Reshaping an antibody against a DUF960 protein

The surface this antibody covers, on a DUF960 domain-containing protein from Eubacteriales, is a stretch of beta strands and their neighboring loops. It mixes aliphatic and aromatic side chains with many acidic ones and a few basic ones.

Target sequence: MFDKTKYLTRGVQEQLTIPLQRALWEMIDLLTIEKDYLQIFELTQISESQIHILHRQEVPGFSSELSIHGNLQKEKLKIYVIDDGDYSTMLLAEEY

The binder is an Fv, the paired variable domains of a heavy chain (HC) and a light chain (LC).

Starting design: VH: QITLKESGPTLVKPTQTLTLTCTVSGFSLTRYDVHWIRQPPGKALEWLGVIRRNDKIYYNAAFMSRLTITKDNSKNQVVLTMNNMDPVDTATYYCARLDKLDPSKFYWGQGTLVTVSS VL: DIQMTQSPSSLSASVGDRVTITCKASQDIYDDLAWYQQKPGKAPKLLIYDADSRATGVPDRFSGSGYGTDFTFTISSLQPEDIATYFCQQYFSTPYTFGQGTKLEIK

Predicted starting complex, target first:
């Protein structure tokens, strides 16, 4: 899972910097448990320079939190990363 | 025009196997998960399991020794099989699309009451 | 498994009253909580998703709030057609679990 062609939507291109996009893909790659096809990221701007990231999946259950340096255009964003077998897509939850 | 409809027997004897079919319309089983939930009369709903759009299956541990969920994407059908039925398994059985991807629109079937008695 | 504790189990109120129902999760479920209305012999109808968002076509008198473990559902001005059982559901992790329900009656 998440090891084939990777796509992202226009919304992700507009809302997330390339370093932030790469960080989310890396968090999926670092999972040591079985990966769910749906990866959920909840991003929150917690200061002028810090983003809080909640990474979770439903089955098997997993959640992890960290903060990174960066800026969002919005105070909060919800991101889905979905594996469809031959490809994976990063998108805003609102685009679904 | 998204619909789910449960079909199968309404009366089952103790120890028999229950088989219910969920027929879906307006969406593809390759794109959405389908869940099975039951509601004993006058009691809370109980989640039984899910068959994911990628064909992975997860069961509630309380029922997993007796449950099998299968699907046929081309027939738009999801099938629940529950072995060794008991009177406590009397409930309305629902199939539902409870996908986190679109939580604004959870879709439930109408439900089918299954009575387990001698 | 995540337990959902709902209160009260039943409630009687007059048309126009404000009604409040609560659910408590046994662990952090963030905002992965839904509220349903269920009338006798019918499937559940989604009212609120993600703790505080109204589903399509749901009247403004229905609202939800909360995050983490403590959640509240409110009907701001009770209408005659609101007679039903109301219950919460977490969808944070499987198995999905449900509150026992609150039976709402009009006096």
């Amino acid at each position: 899972m998440f090891d084939k062609t990777k796509y992202l939507t226009r919304g992700v291109q507009e809302q997330l910097t390339i370093p932030l996009q790469r960080a989310l893909w890396e968090m999926i790659d670092l999972l040591t448990i079985e990966k769910d096809y749906l990866q959920i990221f909840e991003l929150t701007q917690i200061s002028e320079s810090q983003i809080h990231i909640l990474h979770r999946q439903e089955v098997p259950g997993f959640s992890s939190e960290l903060s990174i340096h960066g800026n969002l255009q919005k105070e909060k964003l919800k991101i889905y990363v979905i594996d469809d077998g031959d490809y994976s897509t990063m998108l805003l939850a609102e685009e679904y | 025009q998204i619909t789910l409809k449960e079909s199968g027997p309404t009366l089952v004897k103790p120890t028999q196997t229950l088989t219910l079919t969920c027929t879906v319309s307006g969406f593809s089983l390759t794109r959405y998960d389908v869940h099975w939930i039951r509601q004993p009369p006058g009691k809370a709903l109980e989640w039984l399991g899910v068959i994911r759009r990628n064909d992975k299956i997860y069961y509630n541990a309380a029922f997993m020794s007796r449950l099998t969920i299968t699907k046929d994407n081309s027939k738009n059908q999801v099938v629940l099989t529950m072995n060794n039925m008991d009177p406590v398994d009397t409930a309305t059985y629902y199939c539902a699309r409870l996908d986190k991807l679109d939580p604004s629109k959870f879709y439930w079937g109408q439900g089918t009451l299954v009575t387990v008695s001698s | 498994d995540i337990q959902m504790t709902q209160s009260p189990s039943s409630l009687s109120a007059s048309v126009g009253d404000r009604v409040t129902i609560t659910c408590k999760a046994s662990q952090d479920i963030y905002d992965d909580l839904a509220w349903y209305q269920q009338k006798p012999g019918k499937a559940p109808k989604l009212l609120i998703y993600d703790a505080d968002s109204r589903a399509t076509g749901v009247p403004d008198r229905f609202s939800g709030s909360g995050y983490g473990t403590d959640f509240t559902f409110t009907i701001s001005s009770l209408q005659p057609e609101d007679i039903a059982t109301y219950f919460c559901q977490q969808y944070f992790s499987t198995p999905y679990t449900f509150g026992q329900g609150t039976k709402l009656e009009i006096k």

Numbering is sequential along each chain, with no antibody scheme applied. All structures and effects come from computation, with designs compared by an interface score, and none has been measured in the lab.

At the start, HC L101 in CDR-H3 rests on a hydrophobic patch of target L38, Y80, I82 and Y96. HC R52, R53, K56 and K100 pair with target D36, D84, E34 and E58 respectively, while LC Y30 lies on target L54 and LC D32 pairs with target R56. Each trial alters the best design so far, called the parent.

1. LC T94->Y, in CDR-L3, scores about level with the parent. Threonine rests against target E58, while the longer tyrosine also hydrogen bonds to it and reaches target V59. The added contacts bring no clear benefit here, and the parent stays.

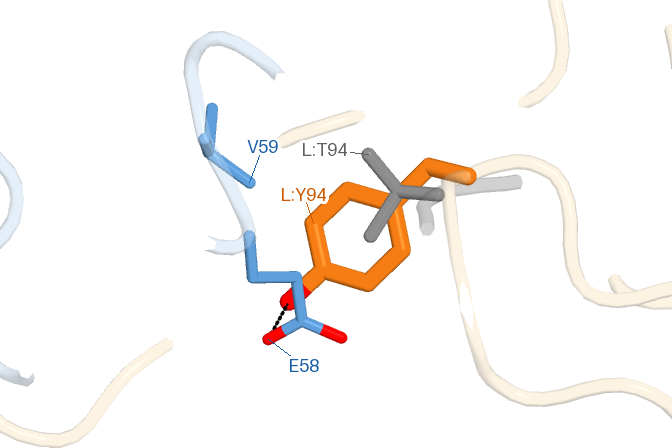
LC T94->Y beside target E58 and V59, with the old side chain in gray, the new one in orange and target residues in blue. In every panel, a dashed line is a polar contact in that particular model; the text counts only contacts that most of the models share.

2. LC Y30->R, in CDR-L1, makes little difference to the score. Tyrosine's contact with target L54 gives way to a salt bridge with target E42, and HC R52 gains one with target E58. The new charge pairs may simply offset the lost packing. The change is not kept.

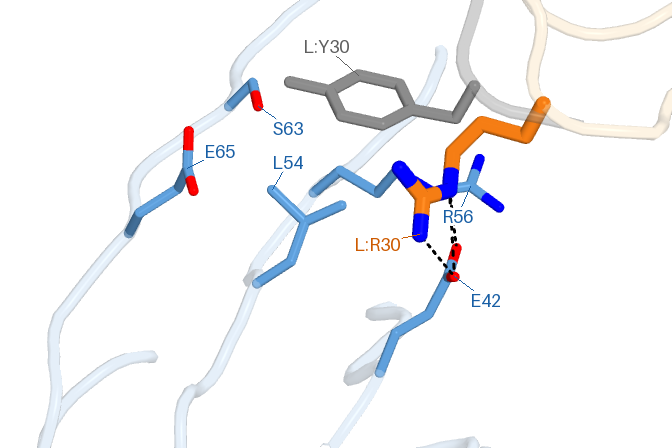
LC Y30->R with target E42, L54 and R56.

3. HC Y32->I and HC R52->M together are far inferior by the score and are dropped. In CDR-H1, isoleucine loses tyrosine's faint touch on target Y96. In CDR-H2, methionine lies against target Y37 and V59 but cannot replace arginine's salt bridge to target D36, and HC R53 loses its bridge to target D84. Poorer pairing with the acidic loops is a likely cause, though neither change is tested alone.

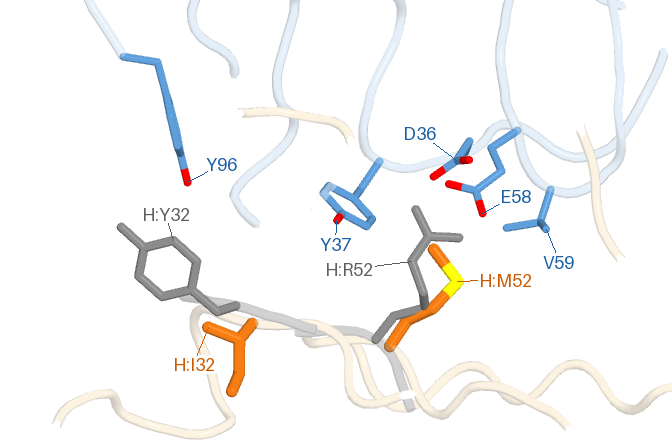
HC R52->M and HC Y32->I with target D36, Y37, V59 and Y96.

4. Combining HC R53->L with HC L101->V gives a design far inferior to the parent. The arginine had lain on target Y37 and paired with target D84, and the leucine had covered the hydrophobic patch. The variant cannot be placed reliably on the target, so there are no new contacts to interpret. Both changes are discarded.

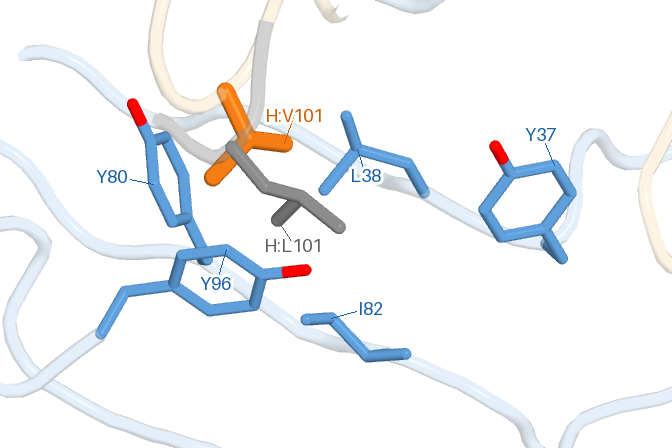
HC L101->V with target L38, Y80, I82 and Y96.

5. HC L101->P is superior by the score and becomes the parent. Proline keeps leucine's contacts with target L38, Y80 and Y96, gives up I82, and adds a backbone hydrogen bond to Y80. Nearby, HC D99 now touches and hydrogen bonds to target Y96. Because its ring restricts the backbone, proline may hold CDR-H3 in a shape that suits the patch.

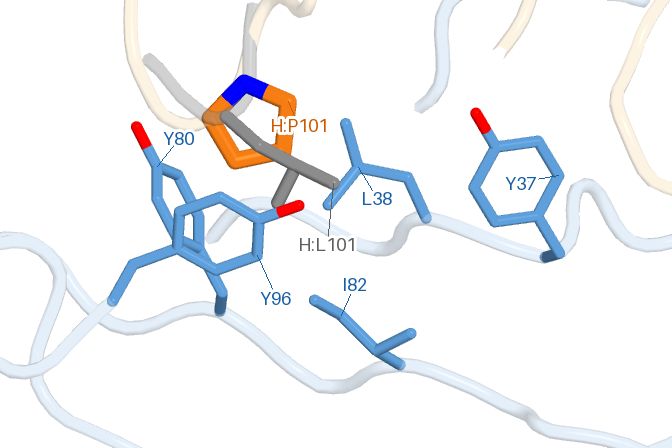
HC L101->P among target L38, Y80, I82 and Y96.

6. With LC Y30->H, the score is essentially unchanged. Histidine stays on target L54, as tyrosine did, and adds a hydrogen bond to target E42. Elsewhere HC R52 pairs with target E58, while HC K100 leaves target L38. A smaller polar ring seems tolerated without being an advantage, so tyrosine remains.

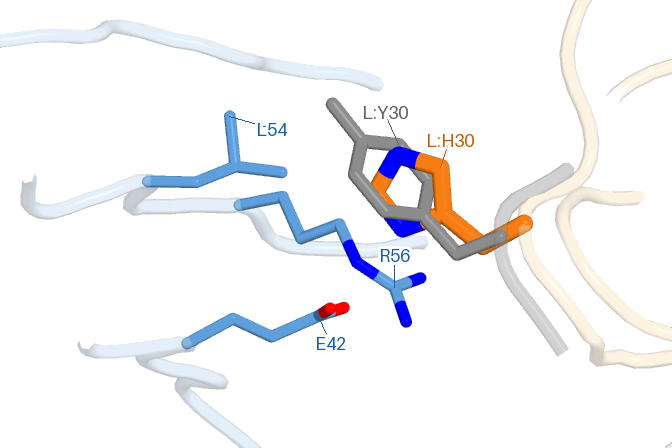
LC Y30->H near target E42, L54 and R56.

7. HC D33->R with LC Y30->L proves far inferior, and the parent stands. In CDR-H1, arginine trades aspartate's hydrogen bond to target Y37 for salt bridges with target D36 and E58. Leucine keeps target L54 and adds R56. However, HC R52 shifts from target D36 and Y37 to E34 and nearby backbone, and HC D99 loses its hydrogen bond to target Y96. The new arginine may displace a well-placed neighbor, though the leucine could also contribute.

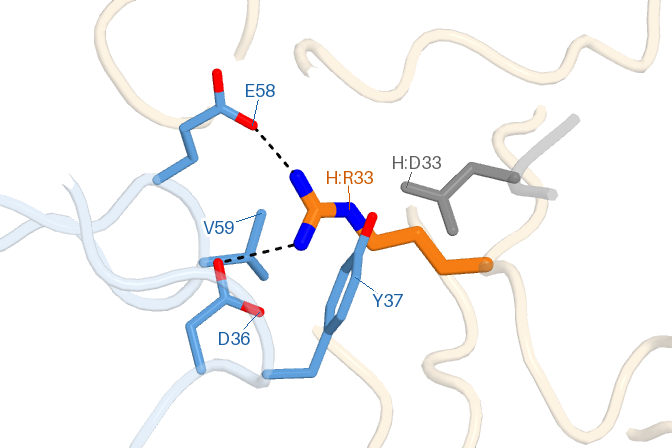
HC D33->R with target D36, Y37 and E58.

8. LC Y30->F and LC T94->Y make a superior design, and both carry forward. Phenylalanine extends the contact with target L54 to R56, while tyrosine keeps threonine's contacts with target E58 and V59 and hydrogen bonds to E58. New links also join HC R52 to target E58, LC D31 to target K78 and framework LC Y67 to target E42, although HC D33 loses its hydrogen bond to target Y37. LC T94->Y was neutral on an earlier parent, which does not settle its share here.

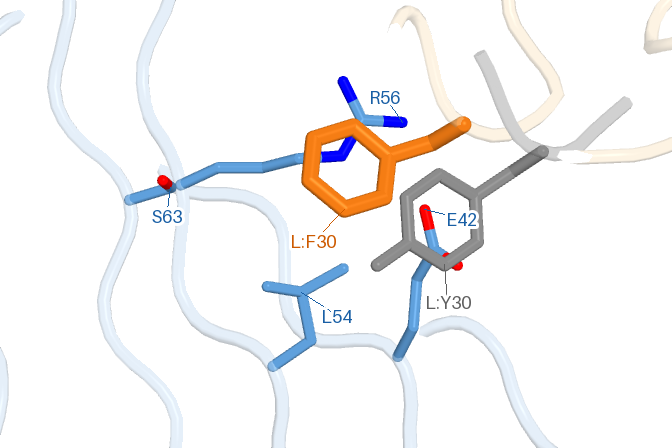
LC Y30->F beside target E42, L54 and R56.

9. By the score, HC P101->I plus LC S53->T is inferior, and neither is kept. Isoleucine reaches target I82 but lacks proline's backbone hydrogen bond to target Y80. The bond from HC D99 to target Y96 and the bridge from LC D31 to target R56 also go. LC position 53, in CDR-L2, makes no lasting contact either way, so the lost proline is the likelier cause.

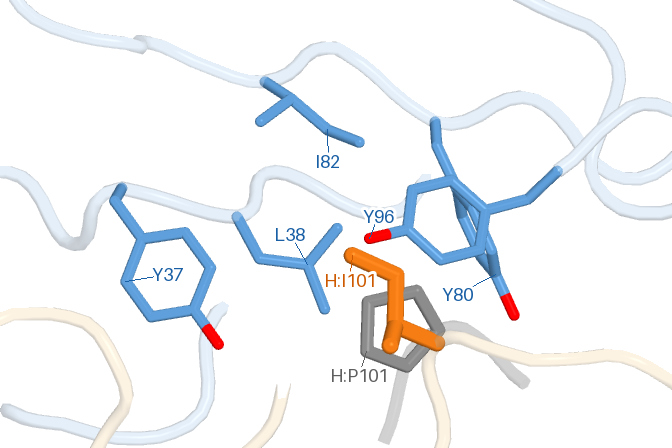
HC P101->I with target L38, Y80, I82 and Y96.

10. HC P103->R and the reversion LC F30->Y are together superior, giving a new parent. In CDR-H3, arginine reaches target A93, where proline had no stable contact. Tyrosine covers target L54 and R56 as phenylalanine did. Hydrogen bonds disappear between HC D99 and target Y96, HC P101 and target Y80, and LC Y94 and target E58, so the contacts do not readily explain the gain.

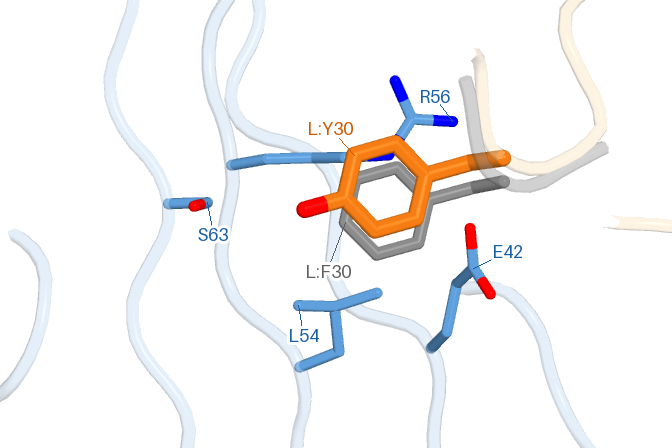
LC F30->Y with target L54, R56 and S63.

11. LC Y94->W is far inferior by the score, so tyrosine stays. Tryptophan covers the same target E58 and V59 and even adds a hydrogen bond to E58. Yet HC R52 loses its hold on both residues and settles against target Y37. The bulkier ring probably crowds a spot that the two chains share.

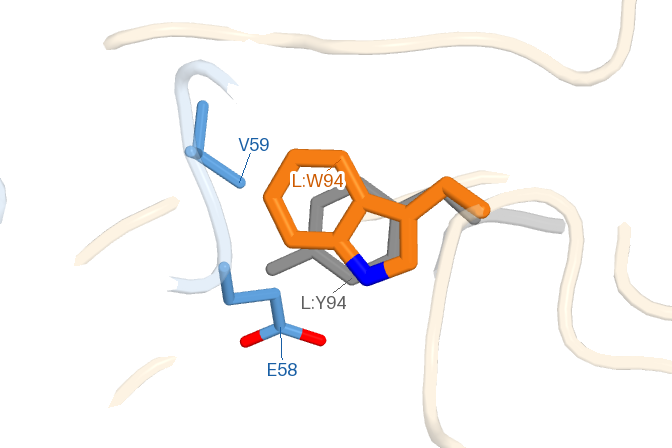
LC Y94->W beside target E58 and V59.

12. Pairing HC Y32->W with LC Y30->L yields a far inferior design, which is set aside. Tryptophan turns a glancing contact with target Y96 into a fuller one, leucine retains target L54 and R56, and HC K100 comes off target L38. These small shifts hardly explain so large a drop. Leucine at LC position 30 also appears in trial 7, but is not isolated in either.

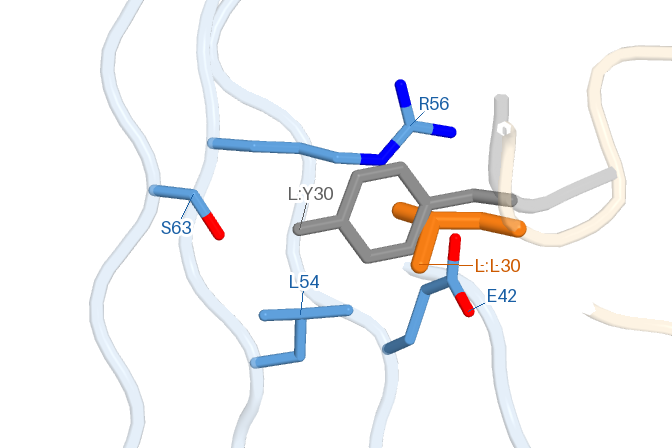
LC Y30->L with target L54, R56 and S63.

13. HC R53->N with HC P101->A comes out inferior and is not carried forward. Asparagine gives up arginine's packing against target Y37, its hydrogen bond to the target D83 backbone and its salt bridge to target D84. Alanine still touches target L38, Y80 and Y96. The contacts point to the missing arginine, though a more flexible CDR-H3 may matter too.

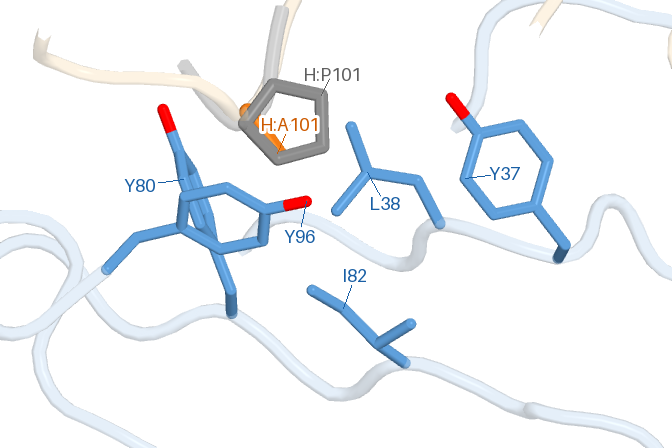
HC P101->A among target L38, Y80 and Y96.

14. HC D33->N and LC F92->K are superior as a pair, and both join the parent. Asparagine only grazes target Y37, as aspartate did. In CDR-L3, phenylalanine brushed target R56 and E58, and lysine brushes just E58. HC R103 also comes close to the like charge of target K78. Direct contacts offer little explanation, but both changes make the binder more positive, which may suit the acidic loops.

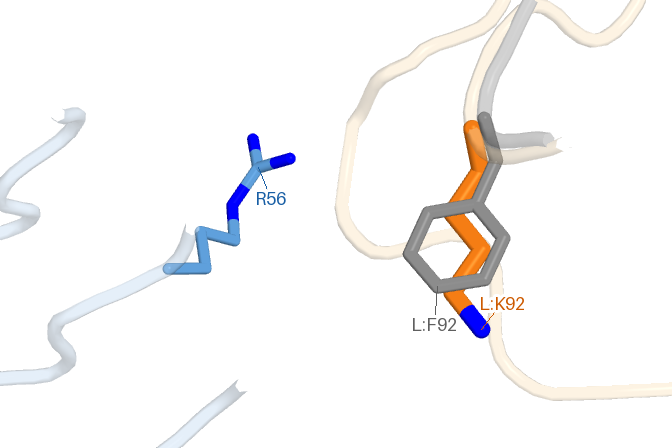
LC F92->K near target R56.

15. HC R31->S together with HC L98->T is inferior by the score, leaving the parent in place. In CDR-H1, serine loses arginine's packing and salt bridge with target D84. HC position 98 has no persistent target contact before or after, yet along the same loop HC K100 loses its bridge to target E58 and HC D102 leaves target Y96. Lost charge pairing and a shifted CDR-H3 are both plausible causes.

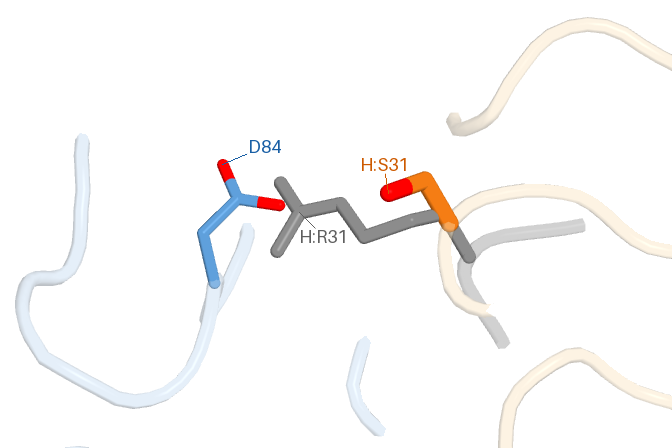
HC R31->S beside target D84.

The best design overall comes from trial 14 and is far superior to the start by the score, with a confidently predicted interface. It carries HC D33->N, HC L101->P, HC P103->R, LC F92->K and LC T94->Y.

Final design: VH: QITLKESGPTLVKPTQTLTLTCTVSGFSLTRYNVHWIRQPPGKALEWLGVIRRNDKIYYNAAFMSRLTITKDNSKNQVVLTMNNMDPVDTATYYCARLDKPDRSKFYWGQGTLVTVSS VL: DIQMTQSPSSLSASVGDRVTITCKASQDIYDDLAWYQQKPGKAPKLLIYDADSRATGVPDRFSGSGYGTDFTFTISSLQPEDIATYFCQQYKSYPYTFGQGTKLEIK

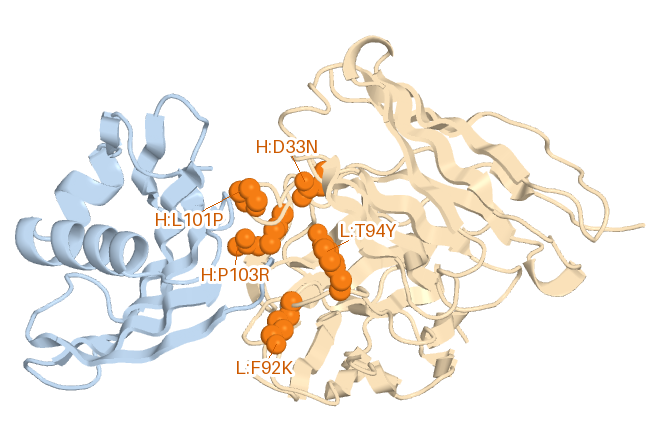
The whole final complex, with the target in pale blue, the binder in pale orange and side chains that differ from the start as orange spheres.

The predictions favor a compact, rigid residue on the hydrophobic patch of target L38, Y80, I82 and Y96. HC P101 fills that role and is the only change to improve the score on its own. Beside it, HC D102 rests on target Y96 and HC R103 hydrogen bonds to target Y80.

Facing the acidic loops, they favor long, positive side chains: HC R31 for target D84, HC R52 for target D36 and E58, HC R53 for target Y37 and the D83 backbone, HC K56 for target E34, and HC K100 for target E58. The target's basic R56 and K78 are met by the acidic LC D31, D32 and D50. Tyrosines complete the modelled interface, with LC Y30 on target L54 and R56, LC Y67 at target E42, and LC Y94 and Y96 around target E58. LC position 30 also tolerates histidine, arginine and phenylalanine.

The predictions argue against tryptophan at LC position 94. Less certainly, since these changes come in pairs, they disfavor removing HC R31, R52, R53 or P101, replacing HC Y32, and placing arginine at HC position 33 or leucine at LC position 30. An extra hydrogen bond or salt bridge is no guarantee of better predicted binding, especially when a neighbor loses its own contacts in the exchange.